# Editing a minibinder against a YCII-related protein

The target, a YCII-related domain-containing protein from Chloroflexota: MGSFSEVPLPDFIYLIHPLREGFFENPTEEENTAMEEHFQYLKTGMHTGQVVLAGPCLDDTFGLVVFQAQDETSAHAFMMEDPSIQKNVMMAELHPFRISLLGTR

The starting minibinder, 73 residues long: MEDIVDAKIRALQEASDSGDDALIRHAEELIELLDKLAGDGSRSRRSRRRYRRLARNYKEAVAYLRAKKEAAQ

Structure prediction before any mutation:
Amino acid sequence: MGSFSEVPLPDFIYLIHPLREGFFENPTEEENTAMEEHFQYLKTGMHTGQVVLAGPCLDDTFGLVVFQAQDETSAHAFMMEDPSIQKNVMMAELHPFRISLLGTR
Amino acid sequence: MEDIVDAKIRALQEASDSGDDALIRHAEELIELLDKLAGDGSRSRRSRRRYRRLARNYKEAVAYLRAKKEAAQ
Repeated sequence: MGSFSEVPLPDFIYLIHPLREGFFENPTEEENTAMEEHFQYLKTGMHTGQVVLAGPCLDDTFGLVVFQAQDETSAHAFMMEDPSIQKNVMMAELHPFRISLLGTR
Repeated sequence: MEDIVDAKIRALQEASDSGDDALIRHAEELIELLDKLAGDGSRSRRSRRRYRRLARNYKEAVAYLRAKKEAAQ
């Protein structure tokens, strides 16, 4: 995302981890629903250009969201509004980031 | 065999459908339990570290919800 005269927005990441130890082996119905909403939240962010990439570690270590926001306050709000966090399925940590290299697939 | 912390997290998940006030109340109860467990020397270092991470998470969540509630008033 960008505009004719606008400086590019800063990059951030947030990492997500399940709050419950039992999440991966036996997710609840509520947890599955929240993760579906989480997926839609990120798809919407990708369509608007706010989310650059997202996905889980396949070894269950964490999920990652790479995104842009105006500042740390708005980045924190974007993270906290993620349904997986709102509905107490995932905990998250926010970090300022720089996309130094981005490849194509 | 689900542990007591996971059971309370599930209860908190159900409370999120009941509104922010209920969520804050349940989260504060859980924070109190987690702080107690994190200080319990009879528990493993790994468990106490988990409890500290969870407590931090819920403290931040409560602070966010309270700030959002204040802004909406």

The target's site combined a loop carrying Leu19, Arg20 and Glu21, strand residues His17 and Met90 to Glu93, and helical residues including Glu31, His76, Met80, Glu81 and Ile85 to Lys87, with Asn88 in the following loop. All structures and outcomes here were computed rather than measured, by comparing predicted interfaces. Each variant was made from the best binder so far, called the baseline.

## 1. Asp6Glu

Asp6, in the binder's first helix, formed a salt bridge with target Arg20 and hydrogen bonds to the target backbone at Glu21 and Gly22. The variant was predicted to lose much of its affinity. It had no reliable pose. Since the charge was unchanged, glutamate's extra length may have fitted the loop poorly.

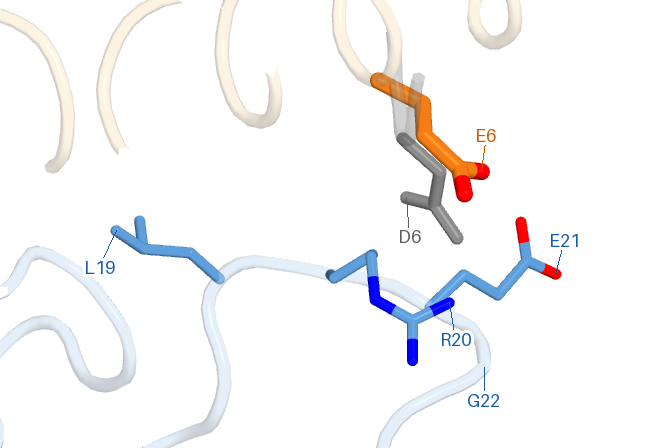
Asp6Glu, with the old side chain gray, the new one orange and target Leu19 to Gly22 blue. Only one of the repeated predictions is pictured each time, with dashes for its possible hydrogen bonds; the text follows the consensus of the predictions, so the two can differ.

## 2. Leu12Gln/Leu23Ala/Tyr58Phe/Tyr64Phe

Binder Leu12 and, faintly, Leu23 touched target Asn88; binder Tyr58 met target Leu19, and binder Tyr64 met target Met80 and Glu81. Affinity was estimated to be far below the baseline's. No dependable placement emerged. Removing the Tyr64 hydroxyl may have cost a hydrogen bond to target Glu81.

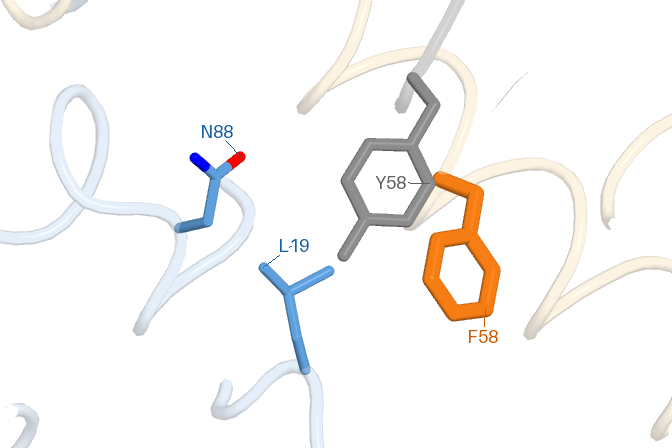
Tyr58Phe overlaid on the baseline pose, with target Leu19 and Asn88.

## 3. Glu2Asp

Glu2, in the binder's opening loop, made a salt bridge with target Arg20. In predicted binding, the edit made the binder inferior to the baseline. Its pose was uncertain, but the shorter aspartate perhaps reached the arginine less easily.

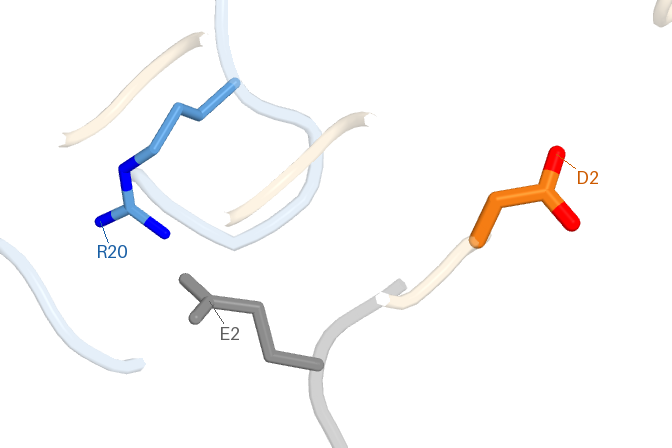
Glu2Asp overlaid on the baseline pose, with target Arg20.

## 4. Asp3Glu/Leu23Ala/Ala61Ser

Binder Asp3 lay near the like-charged target Glu21, while binder Leu23 and Ala61 grazed target Asn88 and Met80, respectively. The variant was expected to lose affinity. It could not be placed reliably, and those marginal contacts did not explain the loss.

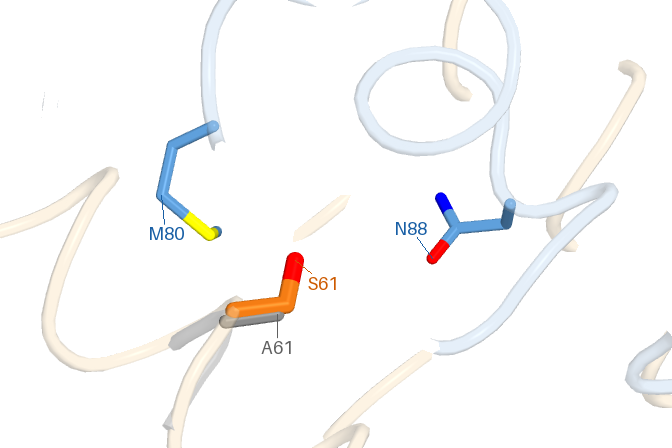
Ala61Ser with target Met80 and Asn88.

## 5. Asp6Asn/Arg50Asn/Asn57Glu

Binder Asp6 and Arg50 formed salt bridges with target Arg20 and Glu21, and Asn57, in the binder's third helix, rested on target Met91. Estimated affinity was much lower than the baseline's. The pose was unresolved. Neutralizing both bridges while placing a charge beside methionine may have contributed.

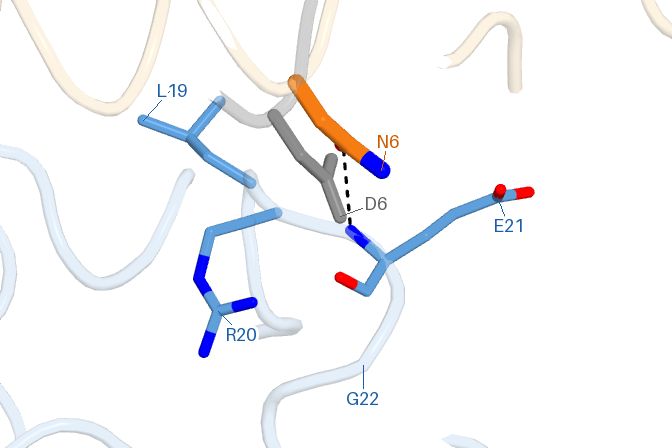
Asp6Asn with target Leu19 to Gly22.

## 6. Leu12Ala/Arg50His/Lys68Asn

Binder Leu12 lay against target Asn88, binder Arg50 paired with target Glu21, and binder Lys68 brushed target Glu81 and Gln86. These edits made modelled binding far inferior to the baseline's. No trustworthy pose resulted; the shorter side chains possibly surrendered too much contact together.

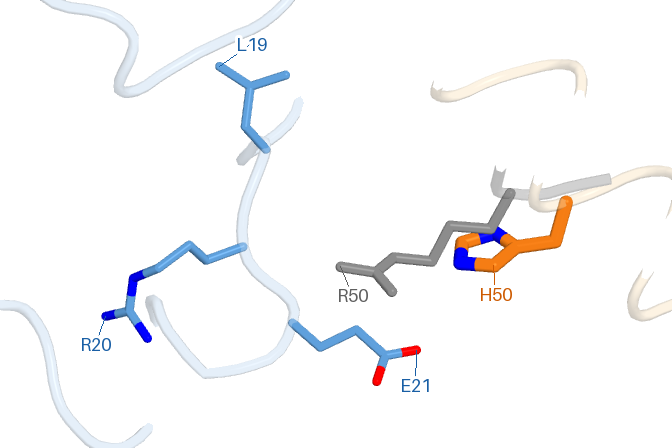
Arg50His overlaid on the baseline pose, with target Leu19 to Glu21.

## 7. Leu12Tyr/Leu23Phe/Arg50Asn/Leu54Lys

Binder Leu12 and Leu23 bordered target Asn88, binder Arg50 engaged target Glu21, and binder Leu54 covered target Leu19 and Met91. The variant was predicted to lose affinity heavily. Its contacts were uncertain, though a charged lysine probably suited that nonpolar patch poorly.

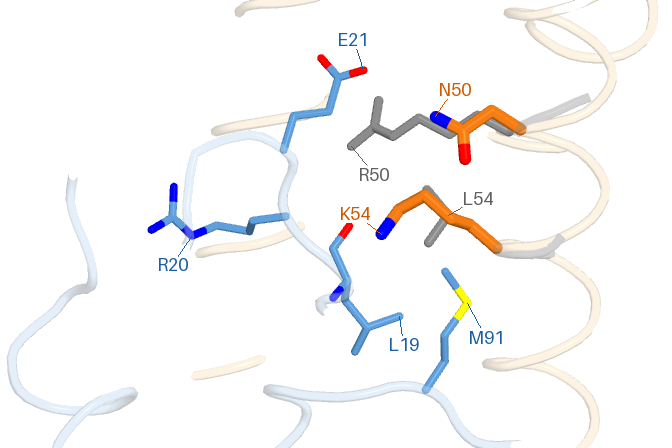
Arg50Asn/Leu54Lys overlaid on the baseline pose, with target Leu19, Glu21 and Met91.

## 8. Arg10Pro/Asn57Asp/Tyr58Phe/Ala61Glu

Binder Arg10 touched target Arg20 and Thr28, while binder Asn57, Tyr58 and Ala61 faced target Met91, Leu19 and Met80, respectively. Affinity was estimated to be far lower than the baseline's. No clear pose formed. Proline may have disrupted the first helix, and the new acids may have clashed chemically with the methionines.

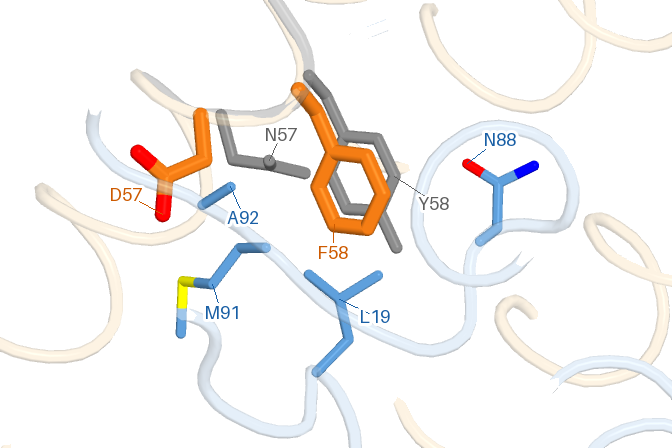
Asn57Asp/Tyr58Phe overlaid on the baseline pose, with target Leu19, Asn88 and Met91.

## 9. Tyr58Gln

Tyr58, in the binder's third helix, leaned on target Leu19. In predicted binding, the edit made the binder far superior, and it became the baseline.

Gln58 only skimmed target Leu19 and Asn88. Elsewhere, binder Ser16 gained packing against target Lys87 and hydrogen bonds to target Asn88 and the Gln86 backbone. Binder Glu2 lost its salt bridge, Asp3 its like-charge contact and Asp6 its bond to the target Glu21 backbone. Removing the bulky ring plausibly let the binder resettle, so that the benefit arose away from the edit.

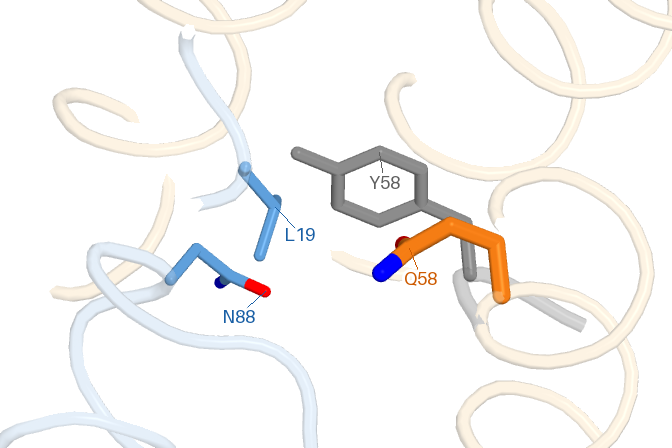
Tyr58Gln with target Leu19 and Asn88.

## 10. Glu2Gln/Arg50Glu/Tyr64Met

Binder Glu2 and Arg50 now flanked target Glu21, the arginine also hydrogen-bonding to the target Leu19 backbone. Binder Tyr64 covered target His76 and Met80. The variant was expected to lose much of its affinity. Placement was unreliable; repulsion between binder Glu50 and target Glu21 was one possible cause.

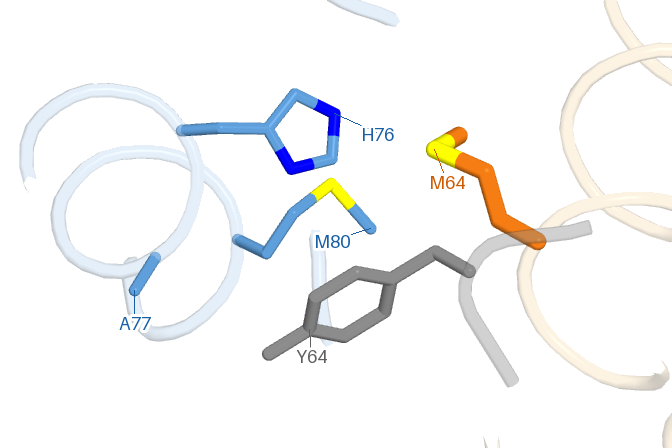
Tyr64Met with target His76, Ala77 and Met80.

## 11. Arg10Tyr/Arg50Met/Asn57Met

Binder Arg10 touched target Arg20, while binder Arg50 and Asn57 hydrogen-bonded to the target backbone at Leu19 and Ala92. Estimated affinity fell far below the baseline's. No firm pose emerged. The methionines may have given up those bonds without adequate compensation.

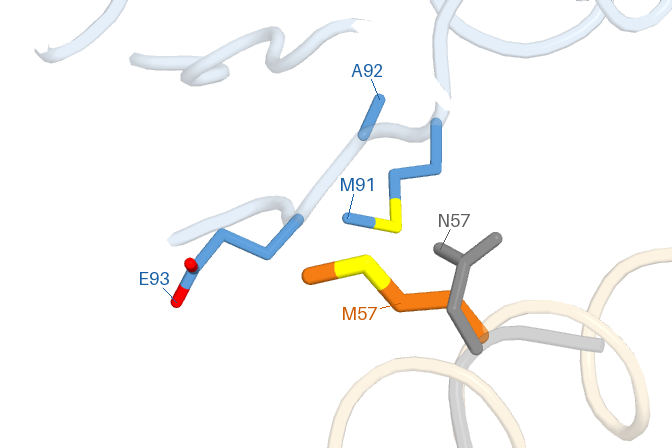
Asn57Met with target Met91, Ala92 and Glu93.

## 12. Asn57Leu

Binder Asn57 rested on target Met91 and bonded to the target Ala92 backbone. The edit left modelled binding inferior to the baseline's. Leu57 contacted target Met91 and Glu93, but this packing apparently did not repay the lost hydrogen bond.

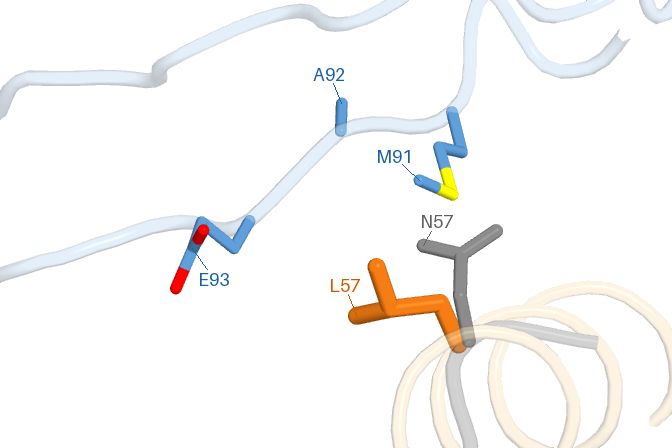
Asn57Leu with target Met91, Ala92 and Glu93.

## 13. Asp6Gly/Ser16Ala/Leu54Glu

Binder Asp6 paired with target Arg20, binder Ser16 hydrogen-bonded along target Gln86 to Asn88, and binder Leu54 covered target Leu19 and Met91. The variant was predicted to lose affinity sharply. Its pose was doubtful. The missing serine hydroxyl, a helix-loosening glycine or an acid on the nonpolar patch could each have contributed.

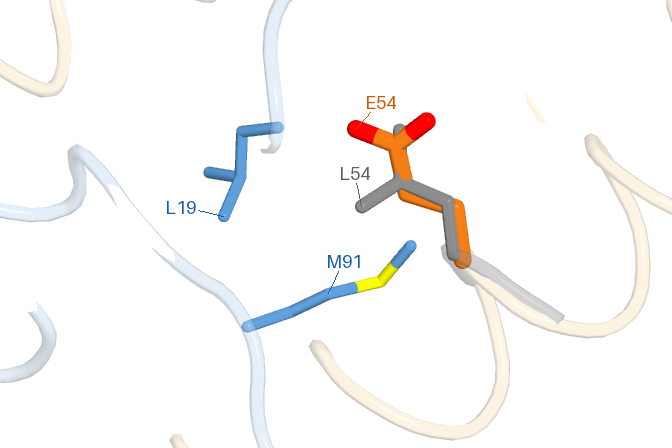
Leu54Glu overlaid on the baseline pose, with target Leu19 and Met91.

## 14. Arg50Leu/Leu54Val/Asn57Phe/Ala61Leu

Along the binder's third helix, Arg50 met target Leu19 and Glu21, Leu54 met target Leu19 and Met91, Asn57 met target Met91 and Ala92, and Ala61 grazed target Met80. Affinity was estimated to be higher than the baseline's, and all four edits were carried forward.

Binder Phe57 spread across target Met80, Ile85, Met91 and Ala92. Val54 kept its predecessor's partners, both new leucines made only light contact, and binder Gln58 gained a hydrogen bond to target Asn88. The ring plausibly filled a hydrophobic surface that leucine had not spanned, although no variant isolated its contribution.

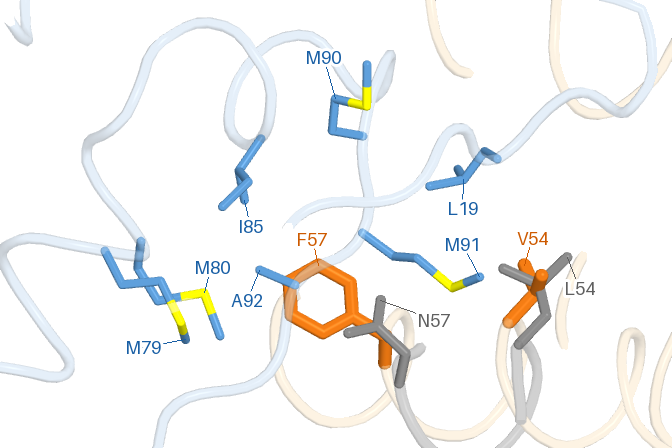
Asn57Phe/Leu54Val with target Leu19, Met80, Ile85, Met91 and Ala92.

## 15. Glu14Ala/Arg53Ile/Phe57Tyr

Binder Glu14 sat near the like-charged target Glu30, binder Arg53 formed a salt bridge with target Glu93, and binder Phe57 occupied the hydrophobic surface. For predicted binding, the edits made the design far inferior to the baseline.

Binder Ile53 touched target Met91, while Tyr57 left target Met80 and Ile85 to lie along Met91 to Glu93. Binder Ser16 lost its bond to target Asn88. The added hydroxyl may have displaced the ring, though the other edits could have shared the blame.

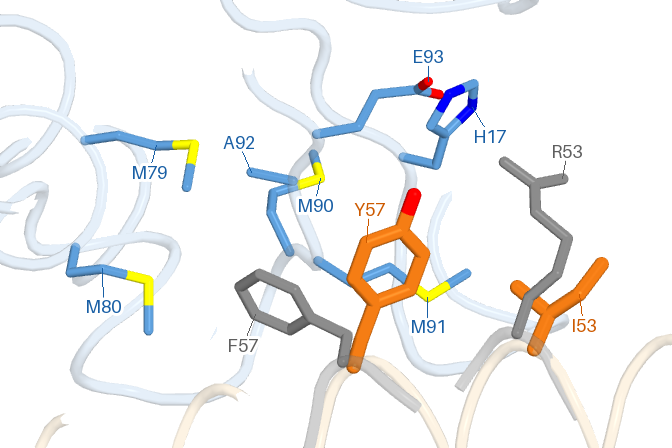
Phe57Tyr/Arg53Ile with target His17, Met80 and Met90 to Glu93.

## 16. Glu14Arg/Arg53Met/Val54Gln/Glu60Asp

Binder Glu14 neighbored target Glu30, and binder Arg53 paired with target Glu93. Binder Val54 touched target Leu19 and Met91, and binder Glu60 touched target His76 and Met80. The variant was expected to keep roughly the affinity of the baseline, which stayed in place.

Asp60 preserved its contacts, Arg14 had no steady partner, Met53 reached target Met91, and Gln54 added a hydrogen bond to the target Leu19 backbone. These gains perhaps offset the lost salt bridge.

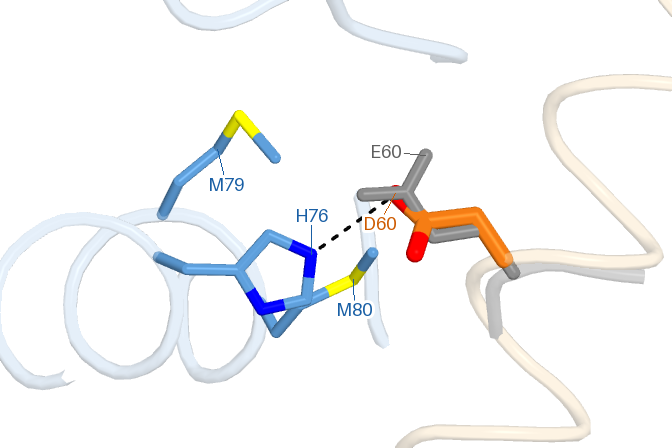
Glu60Asp with target His76, Met79 and Met80.

## 17. Asp6Ser/Ile9Leu/Leu23Arg

Binder Asp6 paired with target Arg20, and binder Ile9 lay against target Leu19 and Arg20. Leu23, in the binder's second helix, brushed target Gln86 and Asn88. Estimated affinity exceeded the baseline's, and this variant replaced it.

Binder Arg23 hydrogen-bonded to both the side chain and backbone of target Gln86. Leu9 retained the packing, Ser6 had no lasting contact, and binder Arg10 and Glu14 shed their like-charge contacts. Arginine's long polar reach and the reduced repulsion may have outweighed the missing salt bridge.

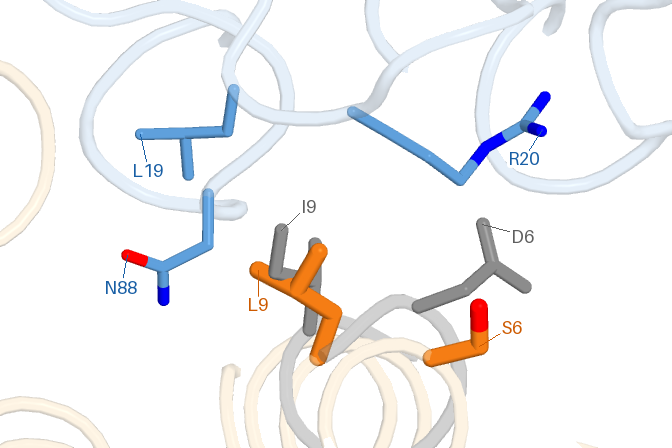
Ile9Leu/Asp6Ser with target Leu19, Arg20 and Asn88.

## 18. Arg23Asp/Arg53Leu/Phe57Thr/Glu60Leu

Binder Arg23 and Arg53 now hydrogen-bonded to target Gln86 and His17, respectively. Binder Phe57 covered the hydrophobic surface, and binder Glu60 skimmed target His76 and Met80. The edits made computed binding far inferior to the baseline's. No reliable pose remained, possibly because polar anchors and aromatic packing disappeared together.

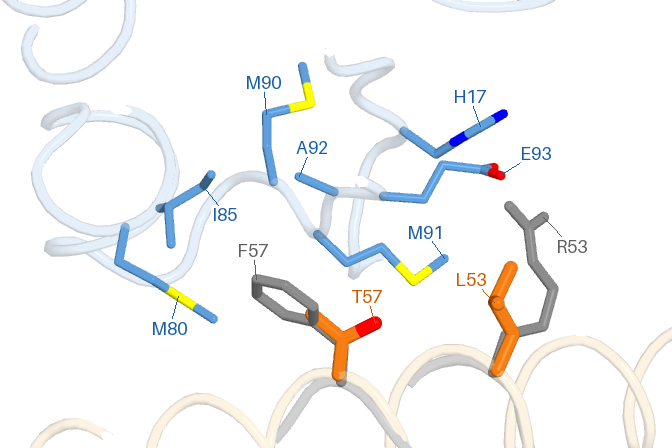
Phe57Thr/Arg53Leu overlaid on the baseline pose, with target His17, Met80, Ile85 and Met91.

## 19. Ser16Asp/Leu50Ala/Lys68Leu

Binder Ser16 hydrogen-bonded to target Asn88 and the Lys87 backbone, binder Leu50 touched target Glu21, and binder Lys68 formed a salt bridge with target Glu81. The variant was predicted to lose affinity.

Asp16 still touched target Lys87 but made neither bond, Ala50 had no steady partner, and Leu68 scarcely reached target Glu81. Binder Gln13 also stopped packing against target Glu31. These losses probably added up.

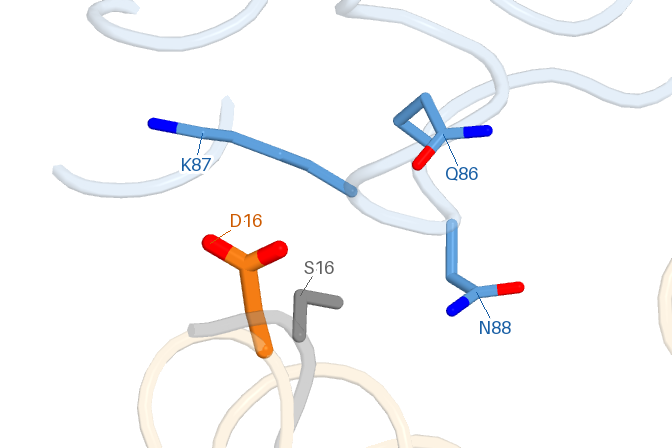
Ser16Asp with target Gln86, Lys87 and Asn88.

## The resulting design and its lessons

Variant 17 was the best overall, with a confidently modelled interface and predicted binding far better than the start's. It carried Asp6Ser/Ile9Leu/Leu23Arg/Arg50Leu/Leu54Val/Asn57Phe/Tyr58Gln/Ala61Leu.

Its sequence: MEDIVSAKLRALQEASDSGDDARIRHAEELIELLDKLAGDGSRSRRSRRLYRRVARFQKELVAYLRAKKEAAQ

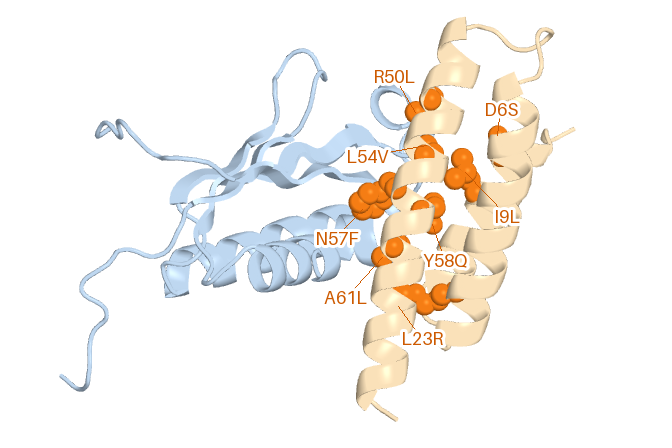
The final complex, with the target pale blue, the binder pale orange and side chains that differ from the start as orange spheres.

The predictions favored a hydrophobic center: phenylalanine at binder position 57 over target Met80, Ile85, Met91 and Ala92, and aliphatic side chains at 9 and 54 around target Leu19. Neutral glutamine also appeared tolerable at 54.

Around that center, they favored hydrogen bonds to target Gln86, Lys87 and Asn88 from binder Gln13, Ser16, Arg23 and Gln58, with binder Leu12 packed alongside. Glutamine in place of tyrosine at 58 was the only gain traced to a single edit. Binder Arg53 at target His17, and binder Tyr64 and Lys68 at target Glu81, completed the rim.

The predictions disfavored Asp6Glu, Glu2Asp and Asn57Leu individually, although the original salt bridges to target Arg20 and Glu21 were ultimately dispensable. Less certainly, because the edits came in groups, they argued against a charge at binder position 54, an acid or hydroxyl at 57, proline in the first helix, and replacing the small hydrogen-bonding serine at 16.